# Side-chain swaps in a nanobody against a Bacillus XRE regulator

The target is an XRE family transcriptional regulator from Bacillus: MMVLDTEKVKILRTNLGYSQSYVAEKIGYRNKSIYCNLELGNRQPSITKLVKLAKFLNVTTEEILKESV

The starting nanobody, numbered sequentially along its chain: QVQLQQSGGGLVQAGGSLRLSCAASGRTSGIVNMGWFRQAPGKEREFVGGIGWSTDGTTYADSVRGRFTISRDDAKATVYLQMNSLKPEDTAVYYCATLIITRSGGRLIGYNIWGQGTQVTVSS

This is the structural model for those sequences.
Amino acid sequence: MMVLDTEKVKILRTNLGYSQSYVAEKIGYRNKSIYCNLELGNRQPSITKLVKLAKFLNVTTEEILKESV
Amino acid sequence: QVQLQQSGGGLVQAGGSLRLSCAASGRTSGIVNMGWFRQAPGKEREFVGGIGWSTDGTTYADSVRGRFTISRDDAKATVYLQMNSLKPEDTAVYYCATLIITRSGGRLIGYNIWGQGTQVTVSS
Repeated sequence: MMVLDTEKVKILRTNLGYSQSYVAEKIGYRNKSIYCNLELGNRQPSITKLVKLAKFLNVTTEEILKESV
Repeated sequence: QVQLQQSGGGLVQAGGSLRLSCAASGRTSGIVNMGWFRQAPGKEREFVGGIGWSTDGTTYADSVRGRFTISRDDAKATVYLQMNSLKPEDTAVYYCATLIITRSGGRLIGYNIWGQGTQVTVSS
């Protein structure tokens, strides 16, 4: 089962100098708390949001997914 | 290890254009993406724009969107920053960078490899 690689997403976002609020806005979340829970691993993105996140971070979706045990 | 060699830059009048180049050499496997950052006198280094290594997707800072364009020549392992409609506030040292992500002690660590920097000065 594939889940969001939250460690890698955080590295990619912070390397760009972007806040969680800014990323949430750019990929279409209503508020930053939804995105914050993605980075905490408390929630998984829909396929649509996963694609938008990967595009925003300039990576493929495969690059920000990992296998779950 | 990857090495980044920058070229281009210089003095230009407001409204003008410049193109910066960043050529990657050495070990290029494992590059996640490449980007451009800039640092004006007395300010912190800020992200300008980036491009994926395995995709053509680009992202730009709001301050440069619509004026700057990033492209990649895969045969030359070179990334370009085309800067149009330049403003005096674009004056800065521009750095290209590539992001390296590695695992150390069960934790992911990210860091940049930086180019040497190129001065861009926009006179009014």

Nothing here is measured; all structures and effects on binding are computed predictions.

## G50R and S54P

In which direction do these CDR2 swaps move predicted binding?

Sharply downward. In the starting design, the first baseline, binder Gly50 hydrogen-bonds through its backbone to target Asn58, while binder Ser54 grazes target Thr60 and Glu63. The variant has no reliable pose. Arginine's bulk or proline's rigidity could be responsible.

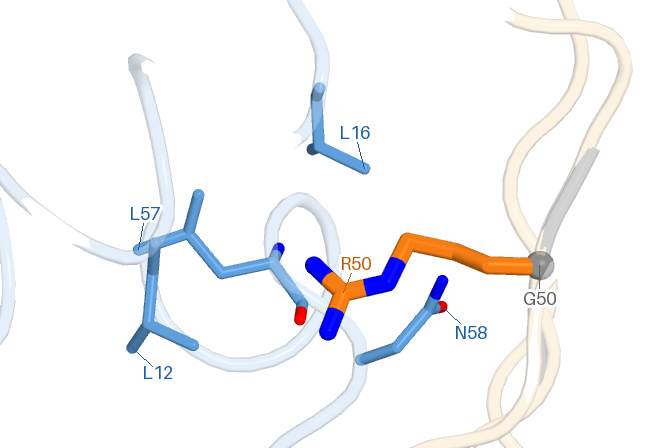
G50R, overlaid on the earlier pose near target Leu16 and Asn58, with the old side chain gray, the new one orange and target residues blue. Each close-up shows one of several predicted models, with close polar atoms joined by dashes; the text follows the consensus of the predictions, so the two can differ.

## L108F, I109V and G110N

Would these CDR3 swaps help or hurt the modelled interaction?

Hurt, badly. Binder Leu108 packs against target Glu7 and Lys8 and makes a backbone hydrogen bond to Glu7, while binder Ile109 and Gly110 brush target Ile11. The variant cannot be placed with confidence, and no single swap can be blamed.

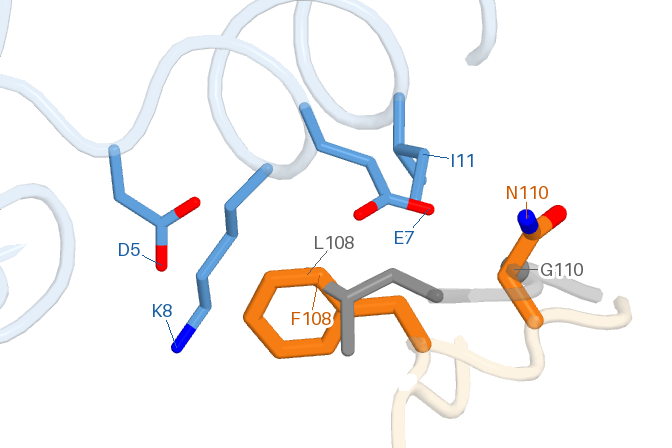
L108F and G110N near target Glu7, Lys8 and Ile11.

## L108V

Is predicted binding tightened or loosened?

Seemingly neither, so leucine stays. The shorter valine still rests against target Glu7 but loses Lys8 and the backbone bond. Elsewhere, CDR2 gains hydrogen bonds to target Glu63 and Asn58 while letting go of target Phe56, so gains and losses may cancel.

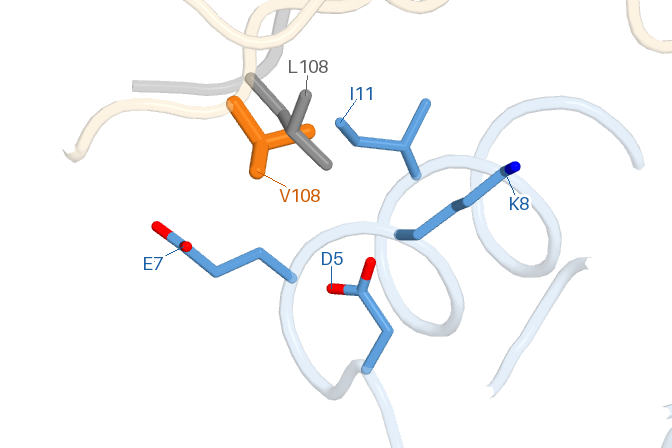
L108V near target Glu7 and Lys8.

## G50D

Would this swap hurt how the binder sticks?

Yes, it is predicted to hurt greatly. Binder Gly50's backbone bond to target Asn58 gives way to no dependable pose. Aspartate probably brings an unpaired charge into a sheltered spot near target Leu16.

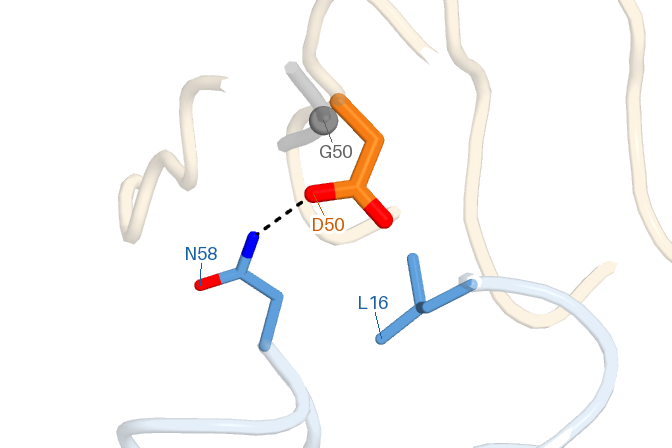
G50D near target Leu16 and Asn58.

## G50V, T55S and G57L

Which way does computed binding go with these CDR2 swaps?

Upward, and this round sets a new baseline. Binder Val50 gives up glycine's hydrogen bond and only skims target Leu16 and Asn58. Binder Ser55 bonds to the backbone of target Asn58, where threonine leaned on target Val59 and Thr60. Binder Leu57 packs against target Lys55 and Asn58, which glycine scarcely reached.

Together these gains seem to outweigh the losses, which include binder Phe47's packing on target Leu16 and Tyr18.

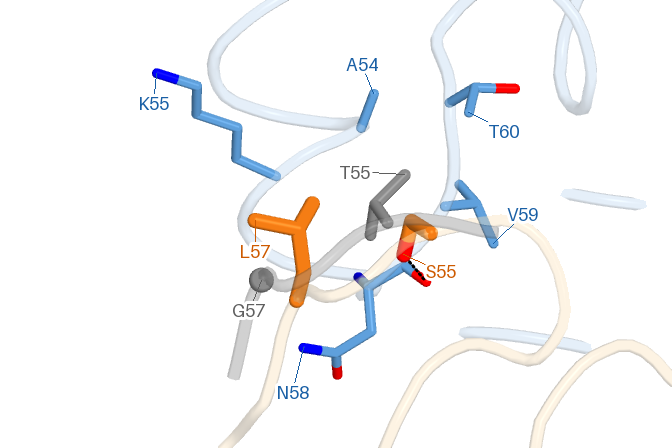
T55S and G57L near target Lys55, Asn58, Val59 and Thr60.

## L108F

Would this swap alone help or hurt?

Hurt, the prediction says. The ring lies against target Glu7 and Lys8 just as leucine does, but binder Ile101 loses its contact with Lys8. The extra bulk may disturb neighboring packing.

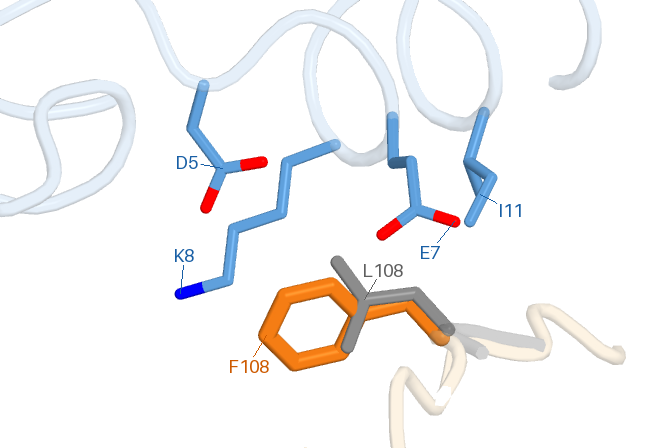
L108F near target Glu7, Lys8 and Ile11.

## T59I, R107K and I109T

Do these swaps tighten or loosen modelled binding?

They loosen it greatly, by the look of it. Binder Thr59 in CDR2 hydrogen-bonds to target Asn58, whereas binder Arg107 and Ile109 hardly meet target Glu7 and Ile11. No trustworthy pose emerges. Losing threonine's hydroxyl is a plausible cause, though this round does not isolate it.

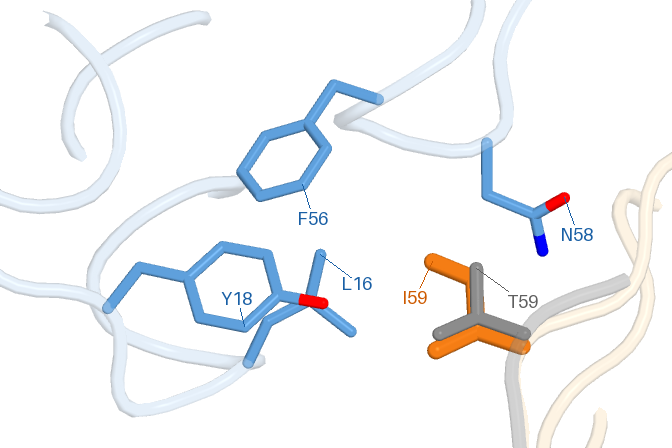
T59I near target Tyr18, Phe56 and Asn58.

## V50E, R107P and I109F

Would this combination weaken the binder's hold?

Yes, severely, according to the prediction. The original residues only graze the target, yet the variant has no convincing pose. Glutamate may repeat aspartate's charge problem at binder position 50, and proline or phenylalanine could reshape CDR3.

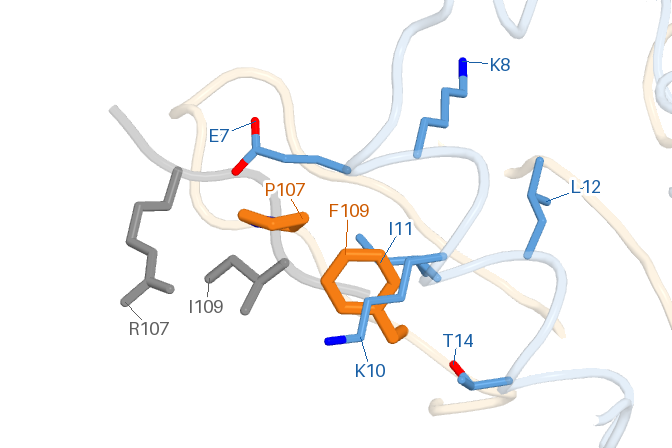
I109F and R107P, overlaid on the earlier pose near target Glu7, Lys10 and Ile11.

## T59L and L108Y

Does predicted binding rise or fall?

It falls steeply, with the pose left uncertain. Leucine lacks the hydroxyl that binder Thr59 offers target Asn58, and tyrosine puts a ring where binder Leu108 meets target Glu7 and Lys8. Either could contribute.

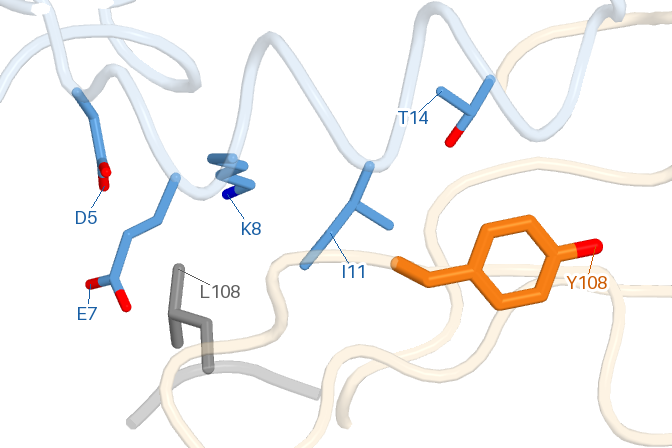
L108Y, overlaid on the earlier pose near target Glu7, Lys8 and Ile11.

## L99M

Would this CDR3 swap help or hurt predicted binding?

Hurt, by a wide margin. Binder Leu99 sits against target Ile11 and Asn15, and methionine yields no reliable pose. Both are hydrophobic, so leucine's branched shape may matter, but the contacts do not explain so large a drop.

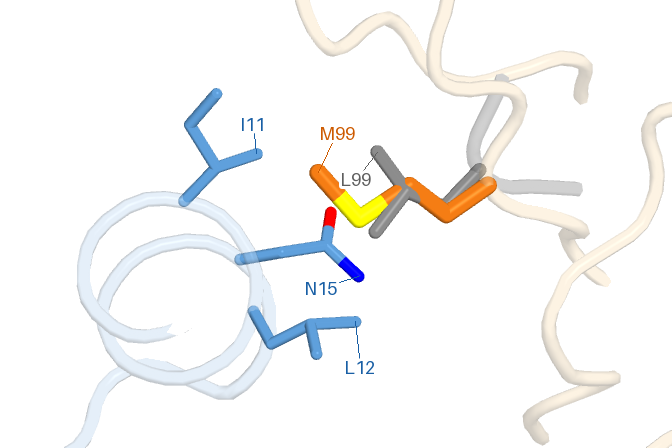
L99M near target Ile11, Leu12 and Asn15.

## G52A, L57Q and L108I

Is the computed grip tighter or looser?

Much looser, it appears, with no settled pose. Alanine adds a methyl where binder Gly52 brushes target Asn58. Glutamine makes binder position 57 polar where leucine packs on target Lys55 and Asn58, and isoleucine shifts the branching against target Glu7 and Lys8. Their effects cannot be separated.

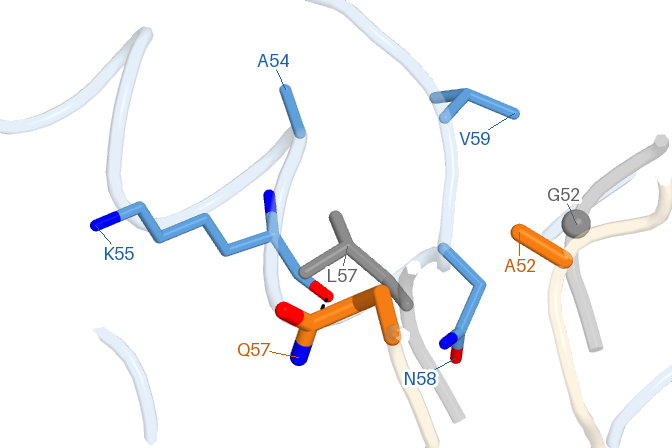
L57Q and G52A near target Lys55 and Asn58.

## S54R

Would this CDR2 swap hurt binding?

No, it is predicted to help, and it joins the baseline. Binder Ser54 only grazes target Thr60 and Glu63, but arginine packs along Glu63 and forms a salt bridge with it. Length and opposite charge probably both contribute. Binder Leu99 also gains contact with target Leu12.

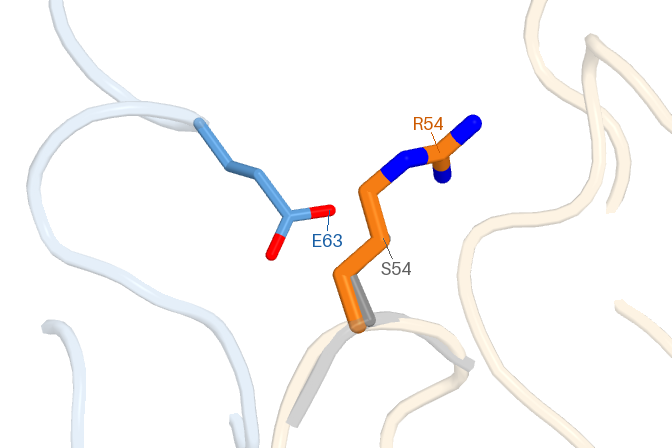
S54R beside target Glu63.

## T59D

In which direction does modelled binding shift?

Far downward. Binder Thr59 hydrogen-bonds to target Asn58, while aspartate bonds to target Tyr18 instead. The bonds are evidently not interchangeable, and a carboxylate may suit this site poorly compared with a neutral hydroxyl.

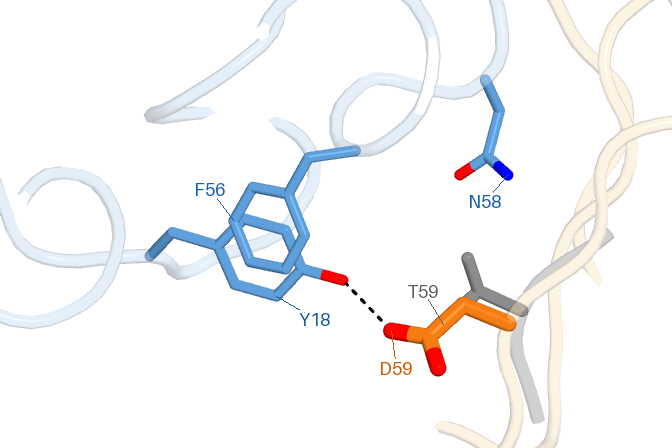
T59D near target Tyr18, Phe56 and Asn58.

## V32L, T58N and I109W

Would these swaps help or hurt the expected interaction?

Hurt. In CDR1, binder Leu32 keeps valine's contact with target Leu12 and adds target Lys8. The other new side chains remain marginal to the interface. However, binder Ile101 loses Lys8, and binder Leu57 loses a backbone bond to target Asn58. Those losses may outweigh the added packing.

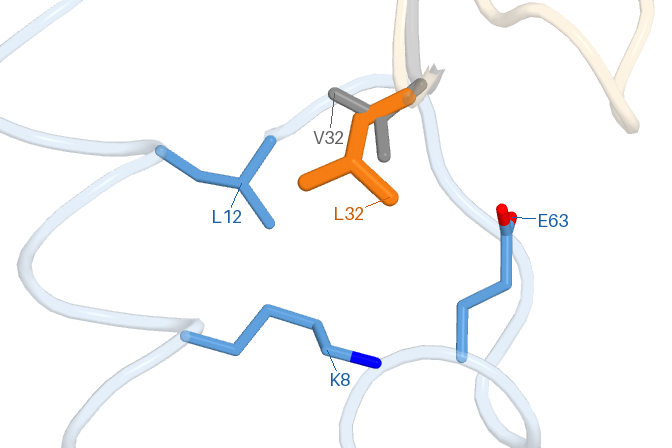
V32L near target Lys8 and Leu12.

## S55I

Does this swap tighten or loosen predicted binding?

It loosens it markedly, by the look of it. Isoleucine packs on target Val59 and Thr60 but forfeits binder Ser55's hydrogen bond to the backbone of target Asn58. The starting threonine packed similarly while carrying a hydroxyl, which suggests that group matters here.

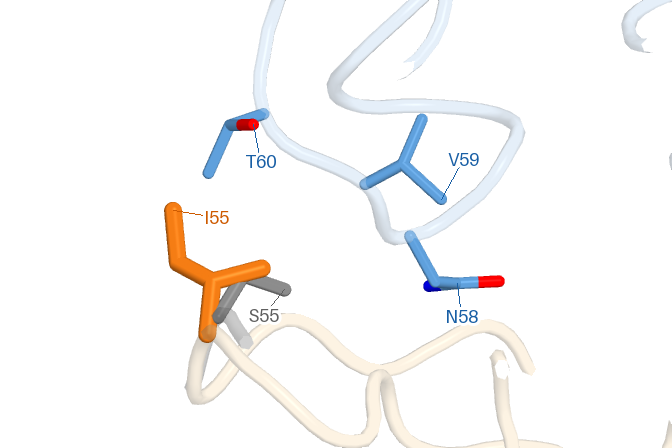
S55I near target Asn58, Val59 and Thr60.

## V50S, S55D and L108W

Would these swaps hurt how the binder sticks?

Yes, heavily in the prediction, and no credible pose remains. Serine makes binder position 50 polar near target Leu16. Aspartate cannot normally donate binder Ser55's hydrogen bond to target Asn58, and tryptophan may crowd target Glu7 and Lys8. Any of them could be responsible.

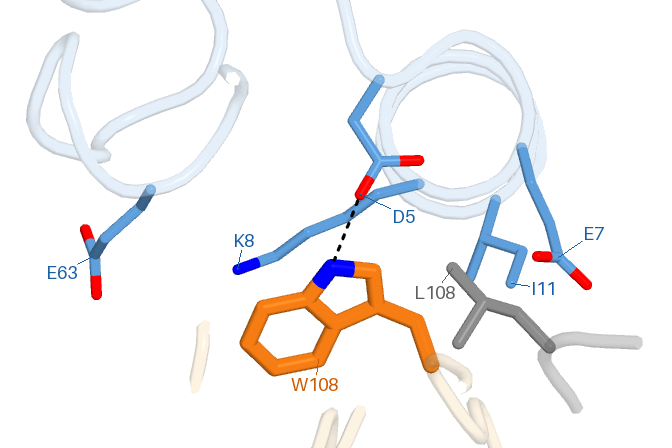
L108W near target Glu7, Lys8 and Ile11.

## N33R and D56G

Which way do these swaps move computed binding?

Upward, and both enter the baseline. Binder Asn33 in CDR1 hardly reaches target Leu12 and Asn15. Arginine hydrogen-bonds to target Asn15 and the backbones of target Leu12 and Leu57, while packing against target Leu12, Leu16 and Asn58. Binder position 56 makes no steady contact before or after.

Arginine's reach is the likelier explanation, though glycine could help indirectly. The gain comes despite the loss of binder Arg54's salt bridge and binder Leu99's contact with target Leu12.

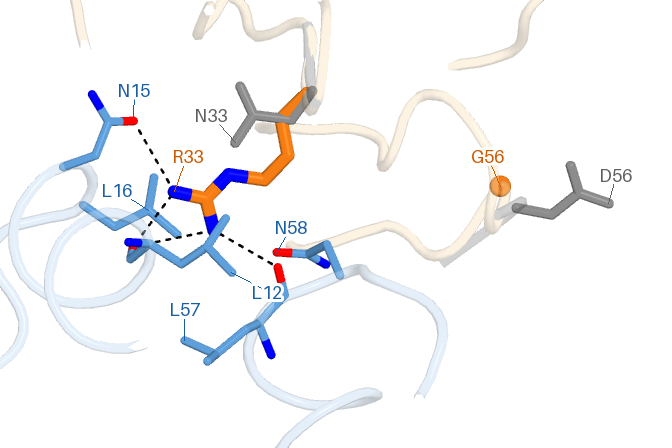
N33R and D56G, with target Leu12, Asn15, Leu16, Leu57 and Asn58.

## What the target wants from a binder

The best design carries N33R, G50V, S54R, T55S, D56G and G57L. It is predicted to bind far better than the start, with a confidently modelled interface.

Its sequence is: QVQLQQSGGGLVQAGGSLRLSCAASGRTSGIVRMGWFRQAPGKEREFVGVIGWRSGLTTYADSVRGRFTISRDDAKATVYLQMNSLKPEDTAVYYCATLIITRSGGRLIGYNIWGQGTQVTVSS

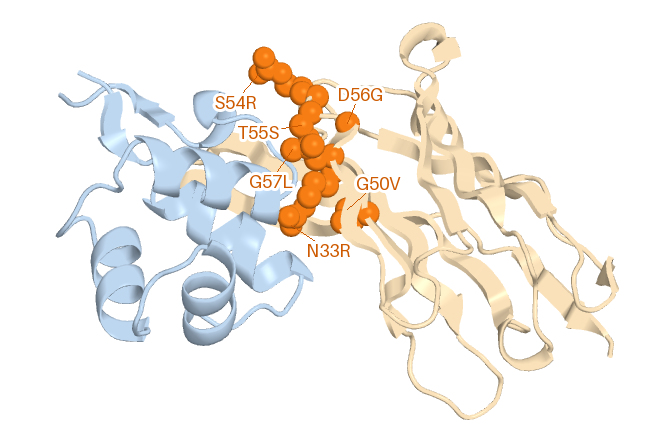
The final complex, with the target pale blue, the binder pale orange and side chains that differ from the start as orange spheres.

Around the target's Asn58 loop, the predictions favor small hydroxyl side chains, binder Ser55 and Thr59, with binder Leu57 packing alongside. Along the target helix from Glu7 to Asn15, they favor branched hydrophobic residues, binder Leu99, Ile101 and Leu108, plus binder Asn112's hydrogen bond to Asn15. Long arginines appear to suit binder position 33, linking those two regions, and position 54, against target Glu63.

The predictions argue against charge at binder position 50, isoleucine at 55, aspartate at 59, methionine at 99 and aromatic rings at 108, although some of this evidence comes from combined swaps.